# Mutating a Minibinder Against B9 Domain-Containing Protein 2

The target was B9 domain-containing protein 2 from Oxymonadida: MAELFVVGEVLGASGFNGNNLVCKYAVAFGENWRLSEGEASGQTQTDYPKGGMAIWSHPIDLHFTTRSVLGWPKLALQVFRIDQYGNYDLEGYGYVQIPISPGMYNLKCVTWKPTGTLKEEFAESFMGITPRLRDESLVVSSEDRRQLRTRSSGIIYVNLSLIERELERQGVSTQGEQSDGAGVSD

The starting design was a 64-residue minibinder: SKLIDVLKKMLRRLEVKLQKYGAQMAQYESGGFEIPEDLRESYEQVERDIERIRKKIEKLEREQ

Folding the sequences together gives this model.
């Protein structure tokens, strides 16, 4: 049984309009994977960027076990703005492919969202799929994204440390660990 | 262990975050203003995260 530890943070986001921003995350993984510890989904606190960058520093702490490299975990992300009535308005969504090699990674998630009238046409074509498309796997699928009219939105920043145990017996290389970062000041 | 080291780095970042929220709350109090509810909620969430990570580190250290 191989293990993967994904430890890091949803650091923040840039390029989104408005205040009162939150980020939701969810992890999608194949049938041979089990999430042994941690939450498969979560949400940051609200942040108030003043014409700049939302900063959440929300912890990610996931422990997987698996029998196969197939179905490698993916991280789906959504940014919402909370209005004065407490409603969540989608500002963008995207995904991060979790790297296979152990090490430390500073990842950027480019986001998008469906647009106006084309979104309504696509909803009819997709059998009433919600604006977020209800299926989190759709956020991580480039094929489904190509079928929707979207516009580029902001960027979400995710820092991950990956630690792997016994994954070489499952056919995964572990030689990608980065040796820098030993002098991190935090 | 490498996992424990990474978790300890995460804990230090969370502690810095808690200090920042605490300082913001203190500024409201010294000015005679009520602390915004969302700021208090954020502080409490970070407290819960810190406690969870500390317990995880303690558990891993016992297993060594």
């Amino acid at each position: 049984m191989a293990e993967l530890f994904v430890v890091g943070e949803v650091l923040g986001a840039s390029g989104f309009n408005g205040n009162n921003l939150v980020c939701k995350y969810a992890v999608a993984f194949g049938e041979n994977w089990r999430l042994s510890e941690g939450e498969a989904s979560g949400q940051t606190q609200t942040d108030y960027p003043k014409g700049g960058m939302a900063i959440w520093s929300h912890p990610i702490d996931l422990h997987f076990t698996t029998r196969s490299v197939l179905g490698w975990p993916k991280l789906a992300l959504q940014v919402f703005r909370i209005d004065q009535y407490g409603n969540y308005d989608l500002e963008g969504y995207g995904y991060v492919q979790i790297p296979i090699s152990p090490g430390m990674y500073n990842l950027k998630c480019v986001t998008w969202k469906p647009t106006g009238t084309l979104k309504e046409e696509f909803a009819e074509s997709f059998m009433g799929i919600t604006p977020r498309l209800r299926d989190e796997s759709l956020v991580v699928s480039s094929e489904d994204r190509r079928q929707l009219r979207t516009r580029s939105s902001g960027i979400i920043y995710v820092n991950l440390s990956l630690i792997e145990r016994e994954l070489e017996r499952q056919g995964v290389s572990t030689q990608g660990e980065q040796s820098d970062g030993a002098g991190v000041s935090d | 262990s490498k996992l424990i080291d990474v978790l300890k780095k995460m804990l230090r970042r969370l502690e810095v975050k808690l200090q920042k929220y605490g300082a913001q709350m203190a500024q409201y109090e010294s000015g005679g203003f009520e602390i915004p509810e969302d700021l208090r909620e954020s502080y409490e969430q970070v407290e819960r995260d810190i406690e969870r990570i500390r317990k995880k580190i303690e558990k891993l250290e016992r297993e060594q």

The binder's two helices lay across target strands that offered nonpolar Val7, Pro59 and Ile163 alongside acidic Glu9, Glu37 and Asp61. Target loop residues, including Gln45, Tyr48 and Trp56, extended the site.

All the structures and binding outcomes here came from computation, and none was measured. Each mutant was compared with the template, the best design up to that point. Mutations always refer to the binder.

## Met10Leu, Gln24Arg and Gln45Glu

Met10 rested on target Val7, Gly8 and Pro59, while neither glutamine had a steady partner. The mutant was predicted to bind more tightly and became the template. Leu10 retained target Val7 and Pro59, Glu45 grazed target His58, and Arg24 stayed free. Binder Arg13 added packing against target Glu9, but no single mutation could be credited.

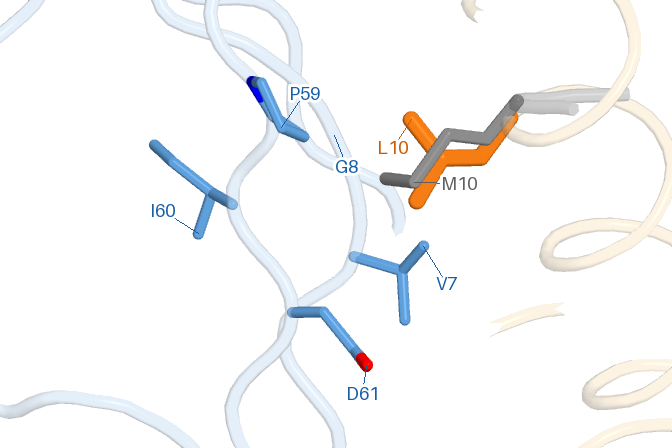
Met10Leu, with the old side chain gray, the new one orange, and target residues including Val7 and Pro59 blue. In every panel, a dashed line is a polar contact in that particular model; the text follows the consensus of the predictions, so the two can differ.

## Leu7Ala, Arg13Glu and Lys17His

Leu7 touched target Val7, Arg13 formed a salt bridge with target Glu9, and Lys17 hydrogen-bonded to target Gln45 and the Trp56 and Ser57 backbone. The calculation strongly disfavored this mutant, which was set aside. No reliable pose emerged, plausibly because Glu13 would face another acid while alanine offered less nonpolar surface.

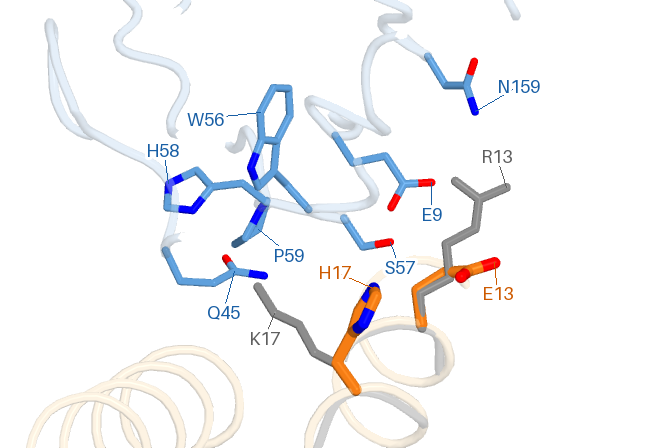
Lys17His and Arg13Glu laid onto the template's pose, near target Glu9, Trp56 and Ser57.

## Glu45Arg and Asp49Gly

These two acids only brushed target His58 and Pro59, respectively. The modelled interaction got much weaker, and the template stood. The mutant could not be placed with confidence. Such light contacts hardly explained the loss, although flexible glycine may have destabilized the second helix.

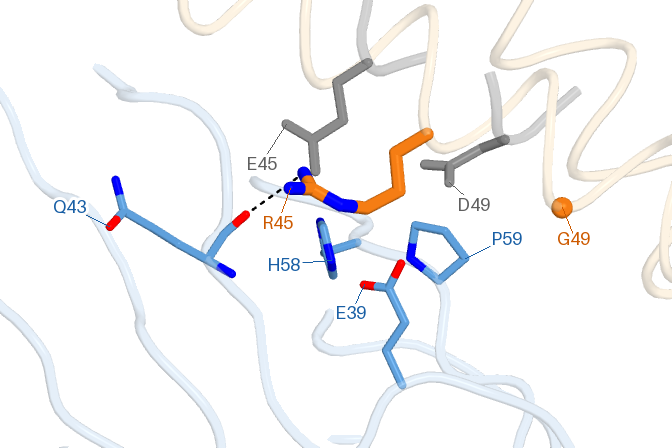
Glu45Arg and Asp49Gly beside target His58 and Pro59.

## Lys9Ala and Arg52Tyr

Lys9 skimmed target Met104, and Arg52 paired with target Asp61. The mutations were predicted to be very damaging and were dropped. With no dependable pose, the cause stayed unclear; removing two positive charges near an acidic surface may have contributed.

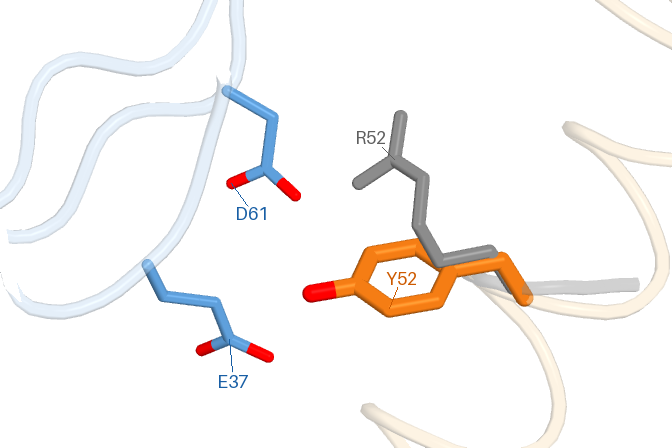
Arg52Tyr overlaid on the template's pose, near target Glu37 and Asp61.

## Lys17Ile and Lys56Tyr

Lys17 donated hydrogen bonds to target Gln45, Trp56 and Ser57, while Lys56 bridged target Glu37 and Asp61. This mutant was predicted to bind far more weakly, so both lysines stayed. Its placement was uncertain. Neither replacement carried a charge, and losing the salt bridges of Lys56 was one likely cost.

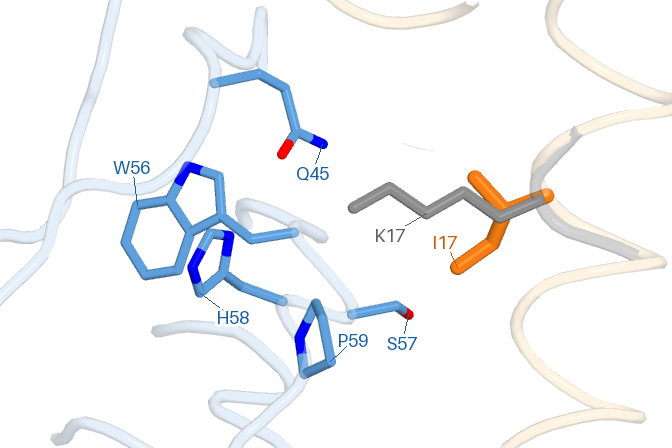
Lys17Ile laid onto the template's pose, beside target Gln45, Trp56 and Ser57.

## Ile53Tyr

Ile53, in the second helix, leaned on target Asp61. This single mutation was predicted to boost binding greatly and was carried forward. Tyr53 reached both Pro59 and Asp61 of the target, suggesting that its ring suited the nonpolar face of proline. Binder Asp38 and Glu45 gained hydrogen bonds to target Tyr48 and Gln45, respectively. Meanwhile, binder Tyr21 lost its bond to target Gln45, and binder Arg52 lost its salt bridge, which was evidently dispensable here.

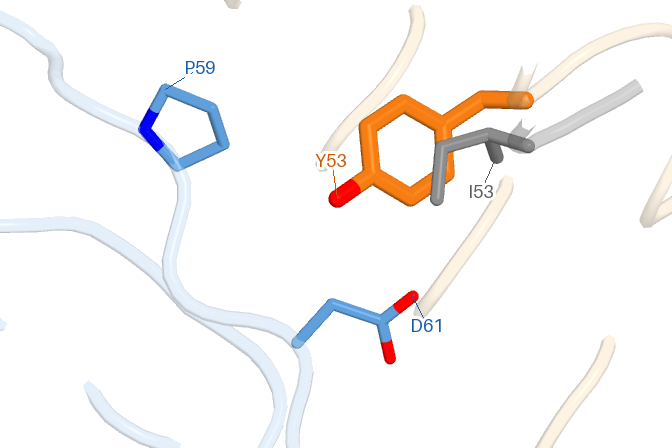
Ile53Tyr beside target Pro59 and Asp61.

## Leu10Phe, Leu14Met, Tyr21Trp and Arg24Leu

Both leucines contacted target Pro59, with Leu10 also on target Val7. Tyr21 and Arg24 lightly touched target Gln45 and Asp47, respectively. The combination was predicted to diminish binding sharply and was discarded. It gave no trustworthy pose, perhaps because the larger rings crowded the first helix's binding face.

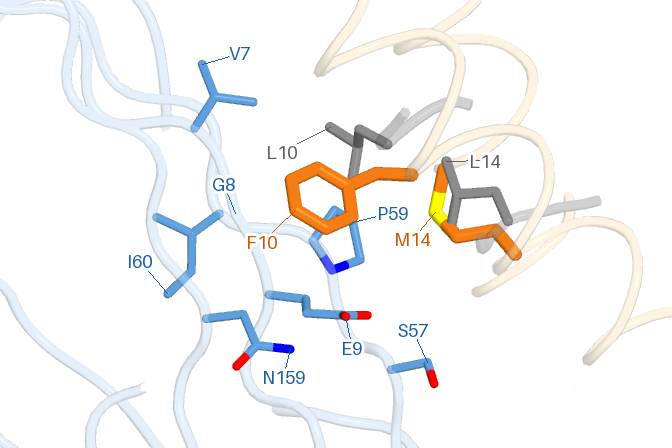
Leu10Phe and Leu14Met near target Val7, Ser57 and Pro59.

## Val6Tyr, Leu10Phe and Tyr53Leu

Val6 sat against target Val7, Ser161 and Ile163, Leu10 against target Val7 and Pro59, and Tyr53 against target Pro59 and Asp61. Predicted binding fell steeply, leaving the template in place. The binding arrangement was unresolved. Phe10 had now appeared in two large losses, hinting at limited room, although it was never tested alone.

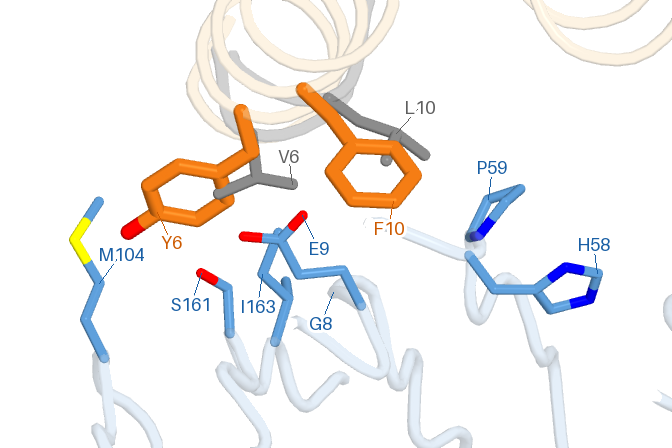
Leu10Phe and Val6Tyr near target Gly8, Pro59 and Ser161.

## Val6Ile, Leu14Gln, Lys17Val and Asp49Asn

Val6 touched target Val7, Ser161 and Ile163. Leu14 and, faintly, Asp49 met target Pro59, while Lys17 bonded to target Gln45, Trp56 and Ser57. The modelled interaction got stronger, making this the template.

The pose shifted. Gln14 now bonded to the target's Trp56 and Ser57 backbone, possibly compensating for Val17, which made only glancing contacts. Ile6 kept target Val7 and Ser161, Asn49 settled against target Pro59, and binder Leu10 moved from target Val7 to Gly8 and Glu9.

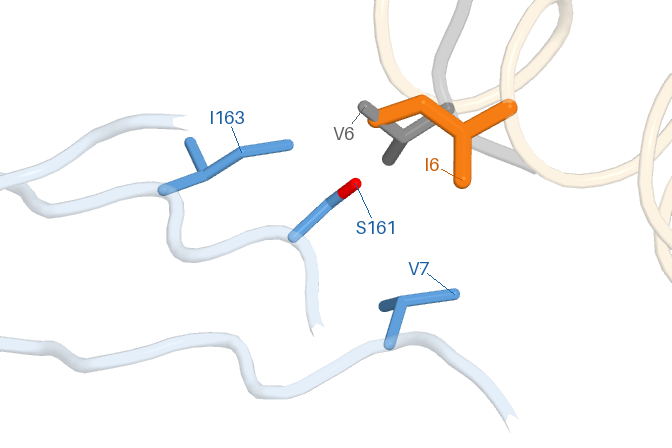
Val6Ile among target Val7, Ser161 and Ile163.

## Leu7Tyr and Gln14Ser

Leu7 now scarcely reached target Val7 and Asp61, while Gln14 held the target's Trp56 and Ser57 backbone. The calculation favored the pair, and both entered the template. Tyr7 covered target Val7 and Asp61 and hydrogen-bonded to the latter, and binder Lys56 regained its bridge to target Glu37. Ser14 merely grazed target Ser57. Tyrosine's ring and hydroxyl probably suited the mixed surface well enough to outweigh the lost backbone bonds.

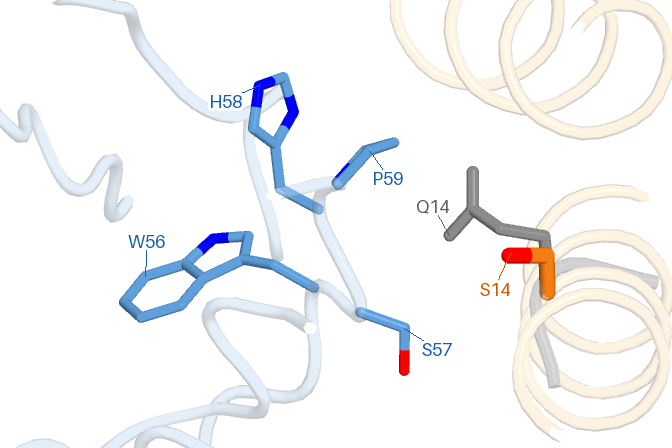
Gln14Ser near target Trp56 and Ser57.

## Arg13Trp, Glu45Ser, Val46Arg and Lys56His

Arg13 paired with target Glu9, and Lys56 with target Glu37 and Asp61. Glu45 and Val46 rested on target Gln45. The mutant was predicted to bind much more weakly and was not kept. No convincing pose remained, likely in part because both helices gave up their salt bridges to the strands.

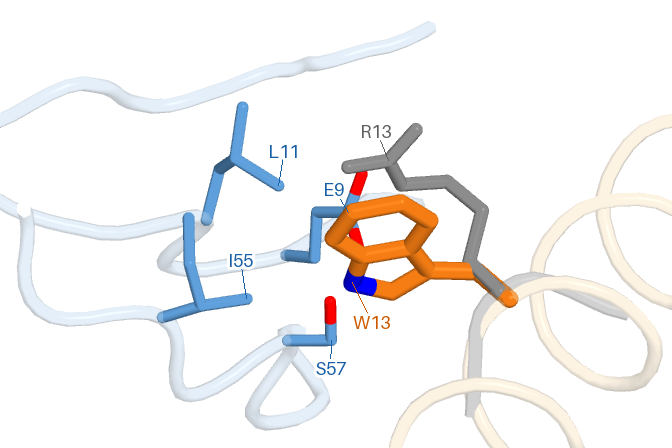
Arg13Trp overlaid on the template's pose, near target Glu9 and Leu11.

## Lys20Ile, Tyr21Ile, Arg24Trp and Asp38Met

Lys20 bonded to target Asp47 and Ile55, and Tyr21 to target Gln45 and Thr46. Tyr21, Arg24 and Asp38 gathered around target Tyr48, with Asp38 hydrogen-bonding to it. These mutations were heavily disfavored by the calculation, and the template was retained. The pose became uncertain. Losing polar links to the loop probably outweighed relieving any repulsion between binder Arg24 and target Lys50.

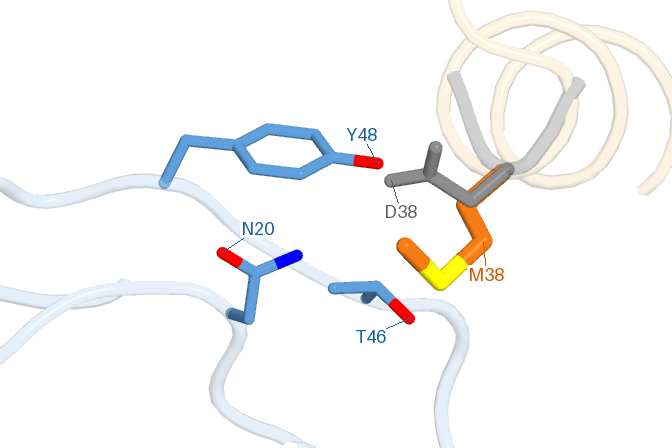
Asp38Met laid onto the template's pose, near target Thr46 and Tyr48.

## Leu10Gln, Ser30Asn, Asp38Leu and Glu45Met

Leu10 lay on target Gly8 and Glu9, Asp38 on target Tyr48, and Glu45 on target Gln45; Ser30 had no steady partner. The mutations were predicted to be tolerated, without displacing the template. Gln10 bonded to the target's Gly8 backbone, Met45 added target Thr44, and Asn30 stayed free. Leu38 reached target Ile82 and kept its own backbone bond to target Tyr48, so gains and losses may have balanced.

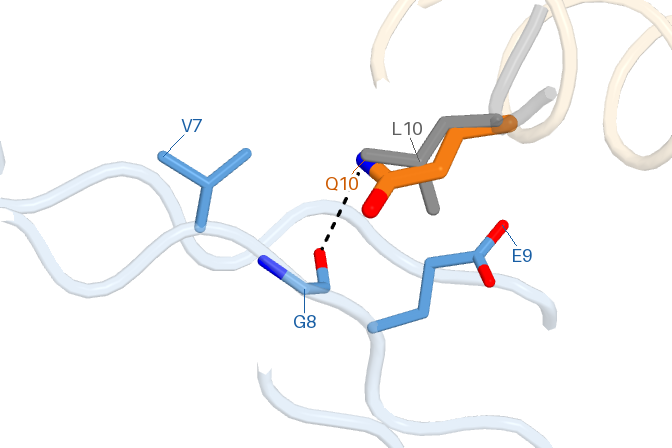
Leu10Gln beside target Val7, Gly8 and Glu9.

## Leu10Met, Glu45His and Tyr53Phe

Leu10 contacted target Gly8 and Glu9, Glu45 met target Gln45, and Tyr53 covered target Pro59. Predicted binding was essentially unchanged, and the template stayed. Met10 added target Val7 and Pro59, His45 hydrogen-bonded to target Gln43 and His58, and Phe53 touched target Pro59 and Asp61. The extra contacts brought no net benefit, but the result suggested that position 53 needed its ring more than its hydroxyl.

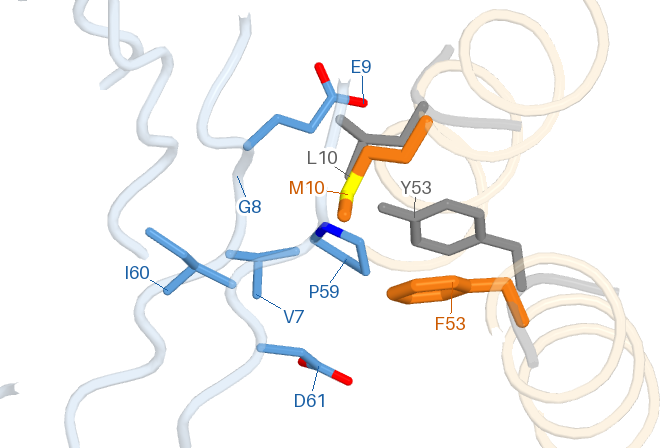
Leu10Met and Tyr53Phe near target Val7, Pro59 and Asp61.

## Ile6Leu, Ser14Pro, Gln19Ala and Glu45Met

Ile6 touched target Val7 and Ser161, Ser14 brushed target Ser57, Glu45 met target Gln45, and Gln19 had no lasting contact. The modelled interaction got weaker, and the mutant was dropped. Leu6 kept the same partners, Pro14 pressed on target Ser57, and Met45 added target Thr44. Binder Lys20 lost its bond to the target's Ile55 backbone, perhaps because proline distorted the first helix.

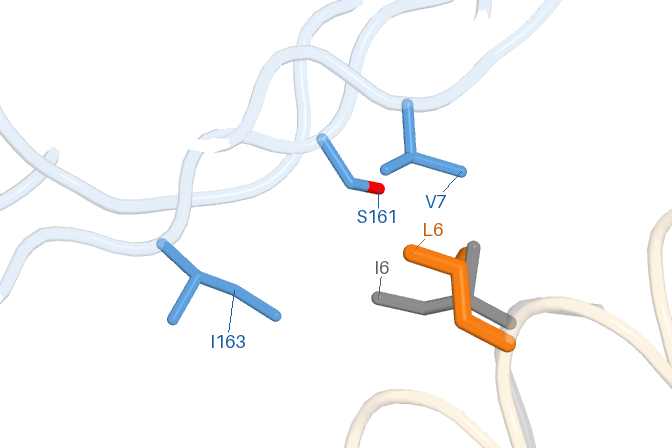
Ile6Leu among target Val7, Ser161 and Ile163.

## Ser14Ala

Ser14 made only slight contact with target Ser57. The calculation found little difference, so serine remained. Ala14 had no steady partner, while binder Tyr21 added contact with target Asp47. The serine hydroxyl apparently contributed little.

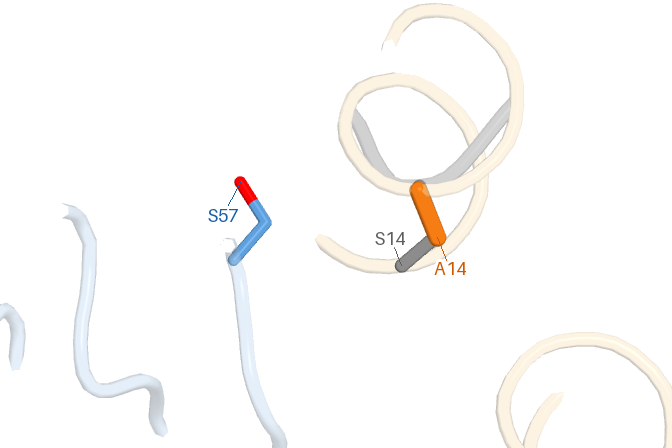
Ser14Ala beside target Ser57.

## Leu3Arg, Ile6Lys, Asp38His and Tyr53Asn

Leu3 rested on target Ile163, Ile6 on target Val7 and Ser161, Asp38 on target Tyr48, and Tyr53 on target Pro59. The set was predicted to be severely damaging and was rejected. Arg3 approached the like charge of target Arg165, Lys6 lost target Val7, and Asn53 disengaged, whereas His38 preserved the bonds to target Tyr48. Repulsion and lost nonpolar packing were the likely causes.

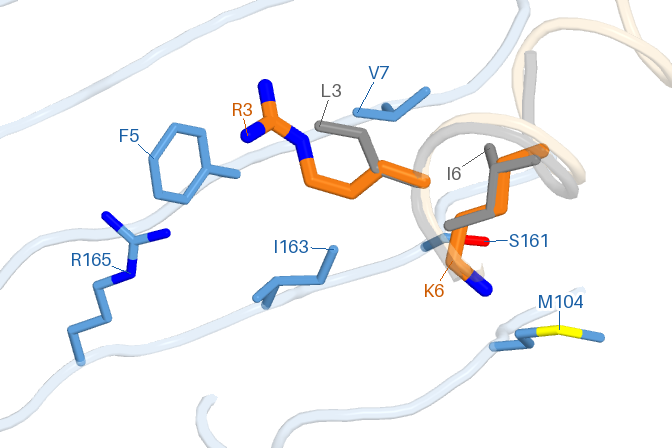
Ile6Lys and Leu3Arg near target Val7, Ile163 and Arg165.

## The mutations carried forward

The best design overall came from the Leu7Tyr and Gln14Ser mutant: SKLIDIYKKLLRRSEVVLQKYGARMAQYESGGFEIPEDLRESYEEVERNIERYRKKIEKLEREQ

Relative to the start, it carried Val6Ile, Leu7Tyr, Met10Leu, Leu14Ser, Lys17Val, Gln24Arg, Gln45Glu, Asp49Asn and Ile53Tyr. It was predicted to bind far more tightly, with a confidently modelled interface.

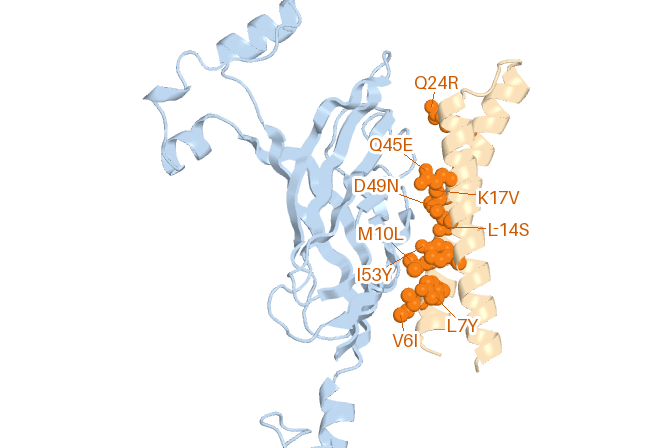
The whole complex, with the target pale blue, the binder pale orange, and side chains differing from the start as orange spheres.

Along the strands, the predictions favored an aromatic ring at binder position 53 over target Pro59, the only gain traced to one mutation. They also favored aliphatic residues at positions 3 and 6, against target Ile163 and Val7, and tyrosine at 7, spanning target Val7 and Asp61. Position 10 accepted leucine, methionine or glutamine.

Around that patch, favored designs kept binder Arg13 and Lys56 positive, opposite target Glu9, Glu37 and Asp61. Binder Lys20, Tyr21 and the backbone at position 38 supplied polar links to the target loop, while positions 14, 38 and 45 allowed several side chains.

The predictions argued against bulky rings at binder positions 6 and 10, positive charges at 3 and 6, proline or glycine within the helices, and removing the charges at 13 and 56. Each of those warnings was inferred from mutations made in combination.